# Shaping a minibinder against an Rv0910 family toxin

The target is an Rv0910 family toxin from a type II toxin-antitoxin system of Actinomycetes.

Target sequence: MGHTSATKELPVSPDKAWEVLSDTSTWENWLTIHGGWLSEPPAQLAPGTKLVQKVVMLGMANKIEWTVESIEEGKQATISGVGMAGVTCQFVFALEAAGSGSLVSIDADFSGSLVVGALGKAVEKDANKNLVTSLDKLATFAAA

Starting minibinder, 63 residues: SERLRELKEEYEFLKRLIRRLERMEKEEGGSEDDREELREIREQARERARAARRMIERMEAAQ

Predicted structure:
């Protein structure tokens, strides 16, 4: 089992940050693991929504099938994914007000036999690098 | 079977990972600590790929 997280203050209001985070059409502009949609995502996310995404980890593209588990509008969204070879994951996107801006965090958990030992540490390290870089890009994208 | 399919997916992923790690180890700009870390990951991946292949062979031979 592996876990990583990243947090960043954004120079935009919580409402603006949420608008970007919840709009899957923006993900190609800031989410570094996003390699493309393999099914067309709906305009709005809701609990039970399914998404099929090409995800790039360790420089390699793999398919993940996501299910939206919960959405607390303007505050939090949880999605669970099933990848190849029995790998599962969960991402929690959380948002808070921070002065006139906002604080965004992403927590990622991974499970499966491929996510153990030295390989598991490599996945965690690569995932962390992607989350940190993604939040940096999100800050720029949302402010534009 | 589903278990056999999952083992084959694991094996193919590990082969791709090994090739990528080999390329990364040959690239300049990394420290010796970084290169040692890549070696450890590659050796784990090779060990697991061999184990997966052996299990696939056993399951296919049992038919």
């Amino acid at each position: 089992m592996g876990h990583t997280s990243a947090t960043k203050e954004l120079p935009v209001s919580p409402d603006k940050a949420w608008e970007v985070l919840s709009d899957t059409s923006t993900w190609e502009n800031w989410l570094t693991i996003h390699g493309g949609w393999l099914s067309e995502p709906p305009a709005q996310l809701a609990p039970g929504t399914k998404l099929v995404q090409k995800v790039v980890m360790l420089g390699m593209a793999n398919k993940i099938e996501w299910t939206v588990e919960s959405i607390e509008e303007g505050k939090q969204a949880t999605i669970s994914g099933v990848g190849m070879a029995g790998v599962t994951c969960q991402f929690v996107f959380a948002l808070e007000a921070a002065g006139s801006g906002s604080l965004v965090s992403i927590d990622a958990d991974f499970s499966g036999s491929l996510v153990v030992g030295a390989l598991g540490k490599a996945v965690e390290k690569d995932a962390n690098k992607n989350l940190v870089t993604s939040l940096d890009k999100l800050a720029t994208f949302a402010a534009a | 079977s589903e278990r056999l399919r999952e083992l084959k997916e694991e094996y193919e992923f590990l082969k791709r990972l090994i090739r990528r790690l080999e390329r990364m180890e040959k690239e300049e700009g990394g420290s010796e600590d970084d290169r040692e870390e890549l070696r450890e990951i590659r050796e784990q991946a090779r060990e697991r790929a061999r184990a997966a292949r052996r299990m696939i062979e056993r399951m296919e031979a049992a038919q």

At the outset, binder helix 1 lies across the target's strand residues M60 to N62 and M84, reaching the neighboring loops at L58, A85 and L114. Helix 2 meets the target's S113 to G117 loop and the helix that follows it.

All structures and binding effects here are computed, and none has been tested experimentally. Each round makes one or more swaps in the template, the best design so far.

## 1. R48M

Problem: What happens when an arginine on binder helix 2 becomes methionine?

Solution: With R48M, the modelled interface improves, and this design becomes the template. R48 hydrogen-bonded to the target's S113 backbone and leaned against L114. M48 keeps only the L114 contact, while binder E10 loses touch with that leucine. A greasy neighbor may suit L114 better than arginine's broad polar tip, enough to outweigh the lost bond.

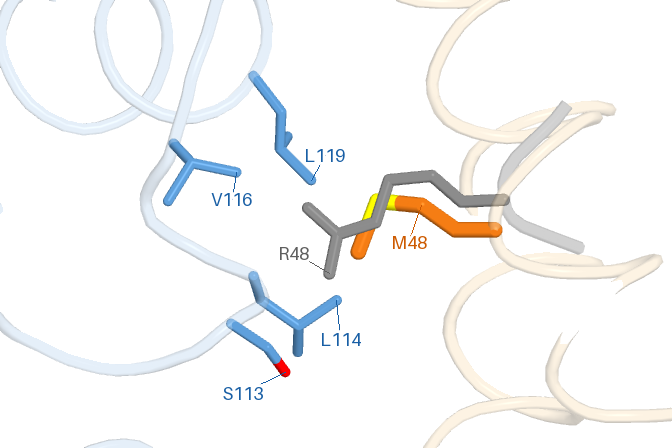
R48M near target S113, L114, V116 and L119, with the old side chain gray, the new one orange and target residues blue. Only one of the repeated predictions is pictured each time, with dashes for its possible hydrogen bonds; the text follows the consensus of the predictions, so the two can differ.

## 2. R20P + E37R

Problem: How does the binder take a proline in helix 1 and a charge reversal in helix 2?

Solution: R20P + E37R is a far poorer predicted binder and is dropped. R20 had bonded to the target's L58 backbone and rested on G59 and M60, while E37 formed a salt bridge with target K125. The variant cannot be placed reliably. Proline may disrupt the helix and arginine may repel K125, but their effects cannot be separated.

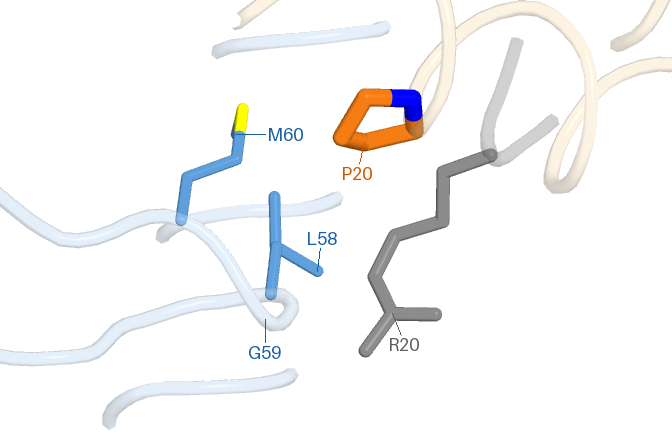
R20P beside target L58, G59 and M60.

## 3. Q44L

Problem: What does leucine do in place of a glutamine on helix 2?

Solution: Predicted affinity increases sharply with Q44L, which joins the template. Q44 hydrogen-bonded to the backbone of target V116, A118 and L119. L44 instead nestles against S113 and L114, and the whole binder shifts.

On helix 1, F13 and L14 leave target L114 for A85, E9 gains a salt bridge with target K63, and R16 loses its bond to N62. Leucine cannot hold the old hydrogen bonds, so it plausibly lets the binder settle into a better overall fit.

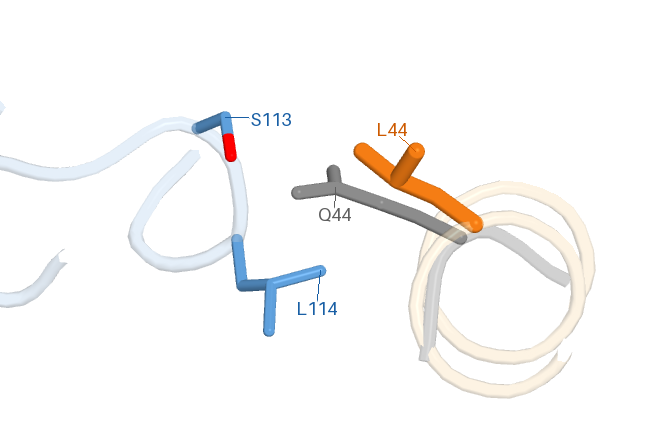
Q44L near target S113 and L114, with the old binder superimposed on the new pose.

## 4. L17H

Problem: Can histidine stand in for a leucine on helix 1?

Solution: L17H is expected to hurt badly, so leucine stays. L17 sat against target M60, whereas the histidine variant has no dependable binding position. A rigid, polar ring is probably a poor partner for methionine's nonpolar side chain.

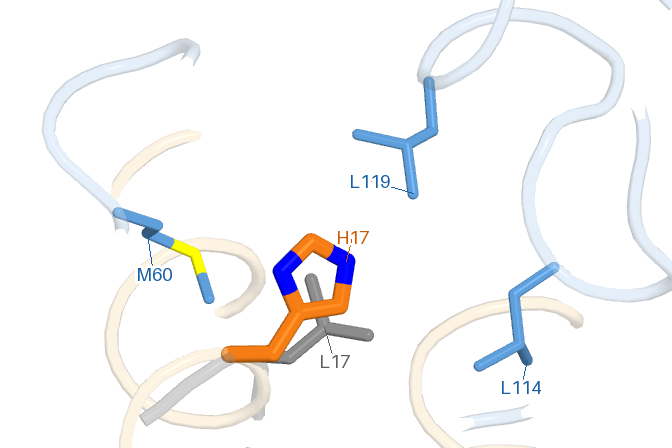
L17H near target M60, L114 and L119, with the variant superimposed on the earlier design's pose.

## 5. R20K + I41T

Problem: What follows from lysine at position 20 together with threonine at 41?

Solution: R20K + I41T is a better predicted binder, and both swaps carry forward. In the shifted pose, R20 touched only target M60. K20 keeps that contact, lies along L58 and hydrogen-bonds to its backbone. I41 reached target L114, V116 and L119, while the smaller T41 meets just L114. The gain could come from the added bond, an easier fit beside the loop, or both.

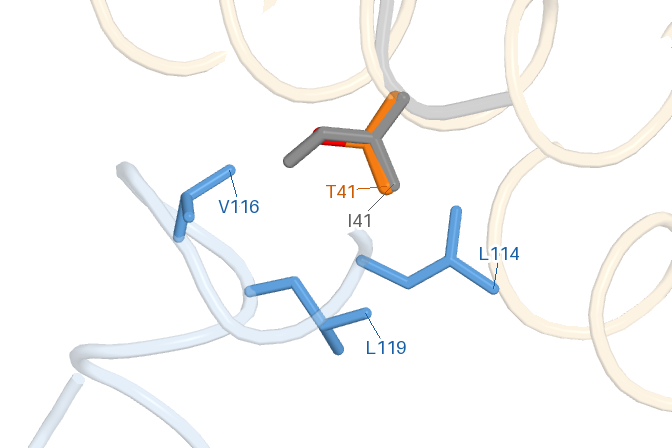
I41T beside target L114, V116 and L119.

## 6. R16M + E37Q

Problem: What if each helix gives up a charged residue?

Solution: R16M + E37Q leaves predicted affinity about level, and the template stands. M16 trades arginine's bond to the target's A61 backbone for contact with M60. Q37 keeps glutamate's bond to the A118 backbone but leaves G117. Meanwhile, binder F13 exchanges M60 for A61, and K20 loses its L58 hydrogen bond. The gains and losses may roughly cancel.

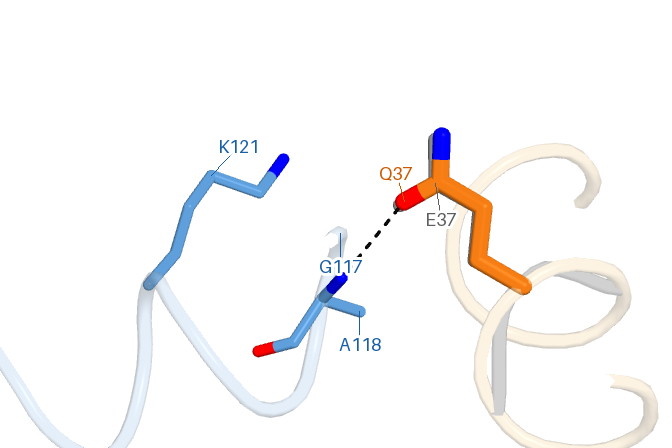
E37Q near target G117, A118 and K121.

## 7. E6N

Problem: Does a neutral amide early in helix 1 make a difference?

Solution: E6N is predicted to be harmless, but brings no gain and is not kept. E6 sat near the like charge of target E65, while N6 hydrogen-bonds to K63. The exchange looks attractive on paper, but water may weaken both interactions at this edge of the site.

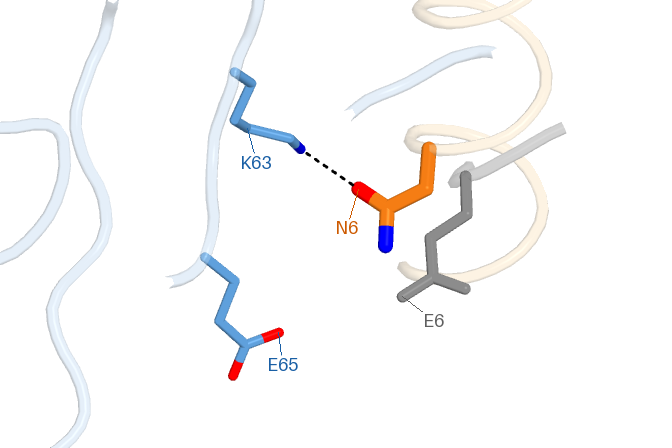
E6N with target K63 and E65.

## 8. E9S

Problem: What happens when glutamate 9 shrinks to serine?

Solution: The modelled interface is about as good with E9S, and the template keeps E9. The salt bridge with target K63 disappears, and serine only grazes M84. That bridge apparently adds little, as is common for charge pairs exposed to water.

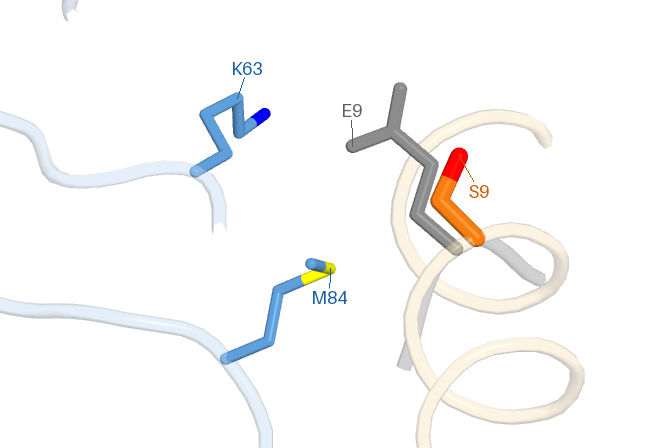
E9S near target K63 and M84.

## 9. E37Q

Problem: How does glutamine at position 37 fare by itself?

Solution: E37Q alone is expected neither to help nor to hurt, and is set aside. Both residues touch target G117 and hydrogen-bond to the A118 backbone. An amide can make that bond too, so the negative charge seems dispensable in this pose.

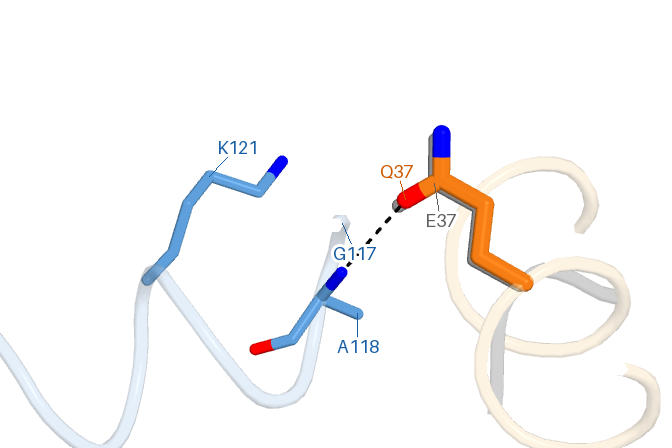
E37Q on its own, beside target G117, A118 and K121.

## 10. E25M

Problem: What does methionine bring to the far end of helix 1?

Solution: Predicted affinity hardly moves with E25M, so the template is unchanged. Neither side chain has a lasting contact with the target, leaving methionine no partner to cover. Binder A45 loses contact with target L114, at no evident cost.

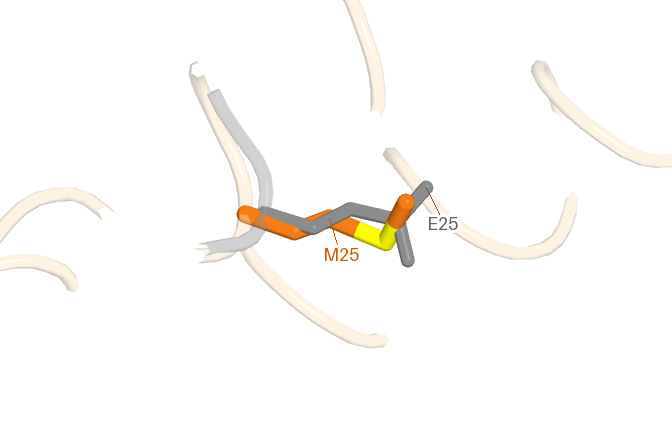
E25M, with no target residue close enough to be drawn.

## 11. E40Q

Problem: Does it matter whether position 40 on helix 2 carries a charge?

Solution: E40Q is predicted to be neutral and is not adopted. Neither glutamate nor glutamine consistently reaches the target, and both are comfortable on a helix surface, which probably explains the indifference.

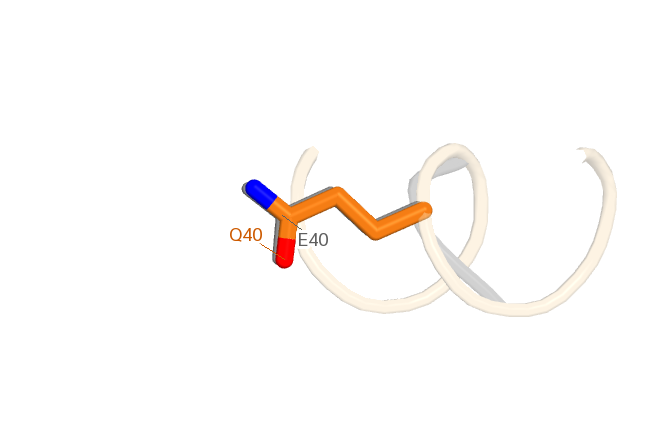
E40Q, with no target residue near enough to appear.

## 12. L21M

Problem: How does methionine compare with leucine at position 21?

Solution: L21M is an equally good predicted binder, and L21 remains. Both residues rest against target L119, which seems content with either nonpolar partner. Binder F13 picks up target A61, while K20 loses both its bond and its side-chain contact with L58. As in round 6, that bond looks expendable.

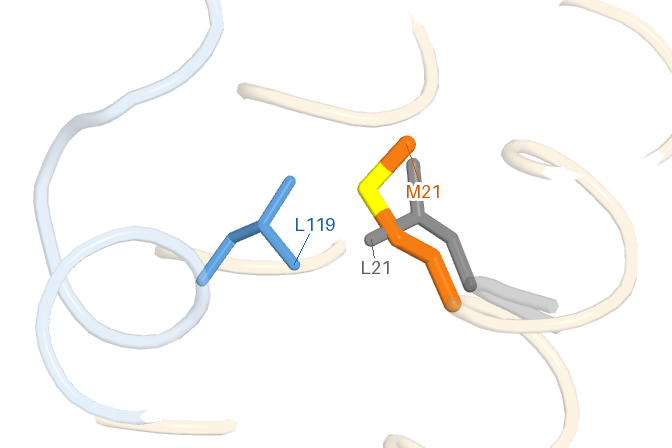
L21M next to target L119.

## 13. L38E

Problem: What comes of trading a helix 2 leucine for glutamate?

Solution: The modelled interface deteriorates severely with L38E, and the swap is discarded. L38 covered target A118 and L119, but E38 reaches only A118. Binder D34 also loses contact with A118, and E37 loses its backbone bond there. A charge against this nonpolar patch likely loosens the neighboring stretch of helix.

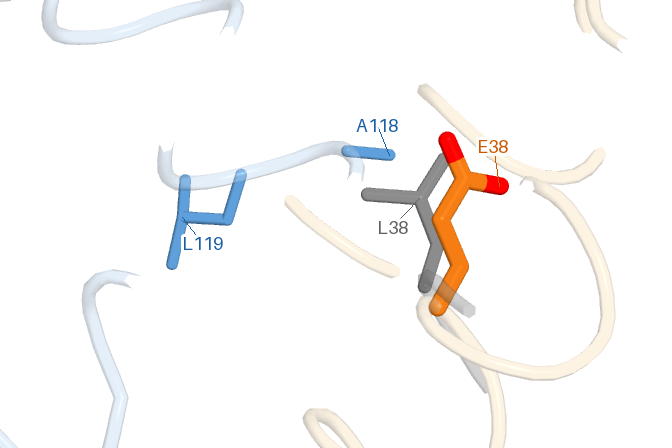
L38E facing target A118 and L119.

## 14. M48L

Problem: What changes if position 48 takes a branched side chain?

Solution: M48L makes little difference to predicted affinity, so methionine stays. In the current pose, M48 spans target A85 and L114. The shorter leucine keeps only L114, suggesting that the extra reach to A85 is optional.

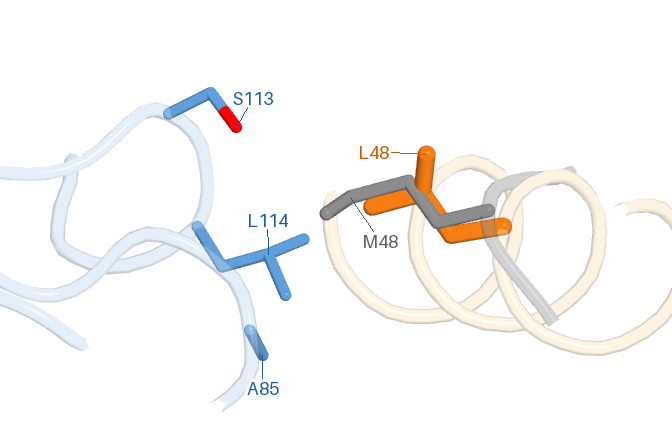
M48L near target A85, S113 and L114.

## 15. T41Y

Problem: How does an aromatic ring fare at position 41?

Solution: T41Y is predicted to be very harmful and is rejected. T41 tucked against target L114, but with tyrosine no convincing binding arrangement emerges. The ring is probably too large for the space beside the target's loop.

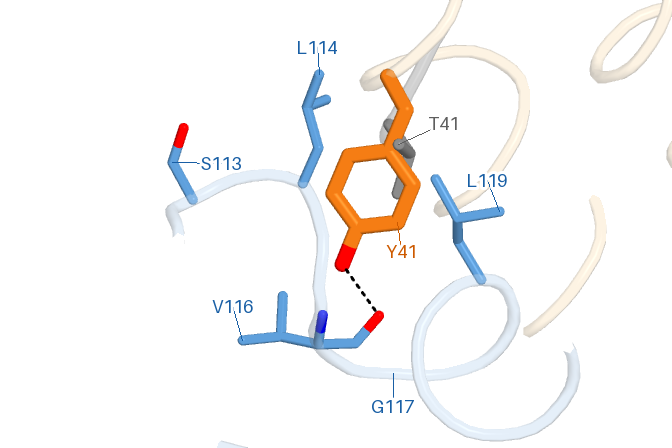
T41Y among target S113, L114, V116, G117 and L119.

## 16. M48K

Problem: What happens when a positive charge returns to position 48?

Solution: With M48K the modelled interface holds about steady, and the template is retained. Lysine keeps target L114 but lets go of A85, and binder A45 slips off L114. Lysine's carbon stem may substitute for methionine. Charge alone therefore seems an unlikely explanation for round 1, although the pose has since shifted.

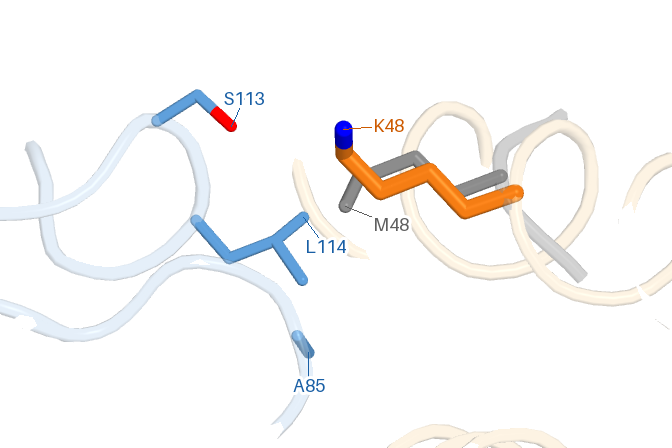
M48K beside target A85, S113 and L114.

## 17. T41L

Problem: What about leucine in place of threonine 41?

Solution: Predicted affinity decreases steeply with T41L, so threonine stays. L41 still touches target L114, but contacts fall away on both helices: binder E10 leaves A85, K20 no longer lies along L58, and E37 leaves G117. Leucine may wedge the binder slightly outward. The earlier isoleucine was accommodated, so shape probably matters alongside size: like threonine, it branches close to the backbone.

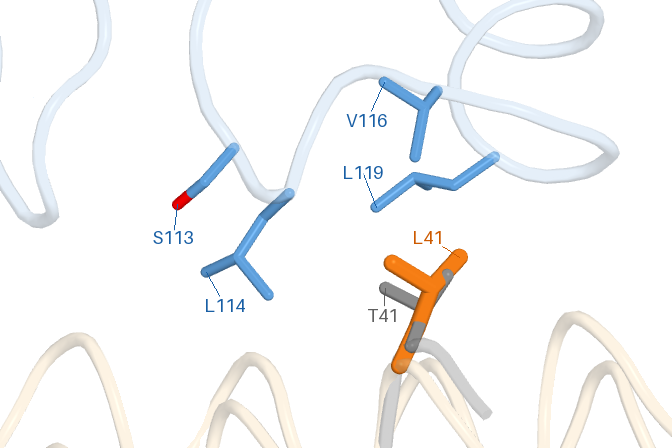
T41L near target S113, L114, V116 and L119.

## 18. F13A

Problem: What is the effect of replacing phenylalanine 13 with alanine?

Solution: F13A is expected to hurt greatly and is not kept. The ring of F13 spread across target M60, N62, M84 and A85, while alanine reaches only M84. Binder E6 is no longer near the like charge of target E65, but any relief seems small beside the lost nonpolar coverage.

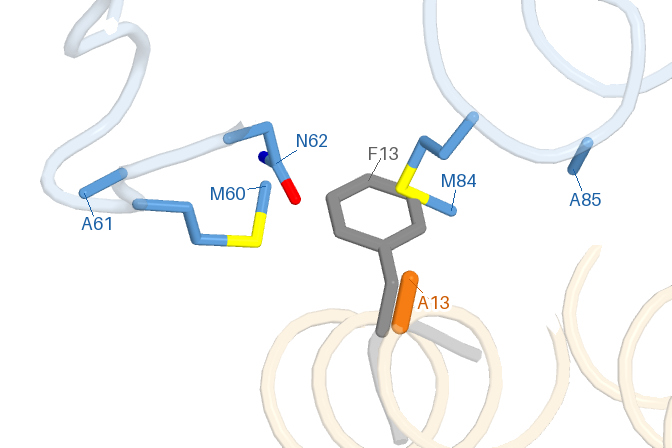
F13A against target M60, A61, N62, M84 and A85.

## The resulting design

The best design is the round 5 template, R20K + I41T + Q44L + R48M. It is a far better predicted binder than the starting design, and its interface is modelled with confidence.

Final sequence: SERLRELKEEYEFLKRLIRKLERMEKEEGGSEDDREELRETRELAREMARAARRMIERMEAAQ

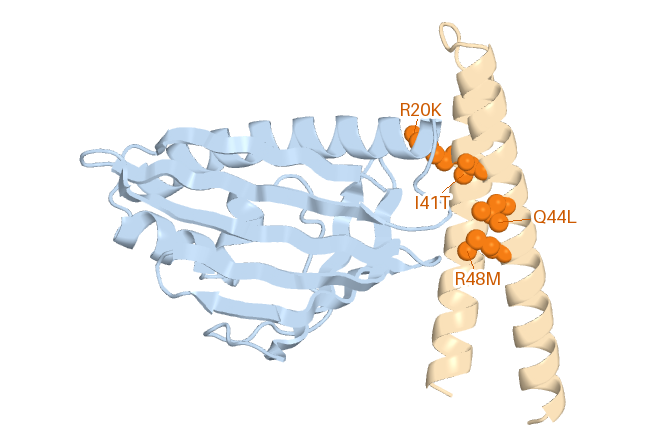
The final complex, with the target pale blue, the binder pale orange and side chains that differ from the start shown as orange spheres.

## What this target wants

The predictions favor well-fitted nonpolar contacts on both binder helices. On helix 1, that means a large side chain such as F13 over target M60, M84 and A85, with L17 beside M60. Leucine or methionine at 21 serves target L119.

On helix 2, they favor L38 against target A118 and L119, a compact T41 beside L114, and L44 against S113 and L114, even at the price of backbone hydrogen bonds. Position 48 accepts methionine, leucine or lysine along L114, with methionine preferred to the original arginine.

The polar positions 6, 9, 16, 25, 37 and 40 tolerate certain swaps without predicted gain, and K20 has support only in combination with T41. The predictions argue against alanine at 13, histidine at 17, glutamate at 38, leucine or tyrosine at 41, and the pairing of proline at 20 with arginine at 37.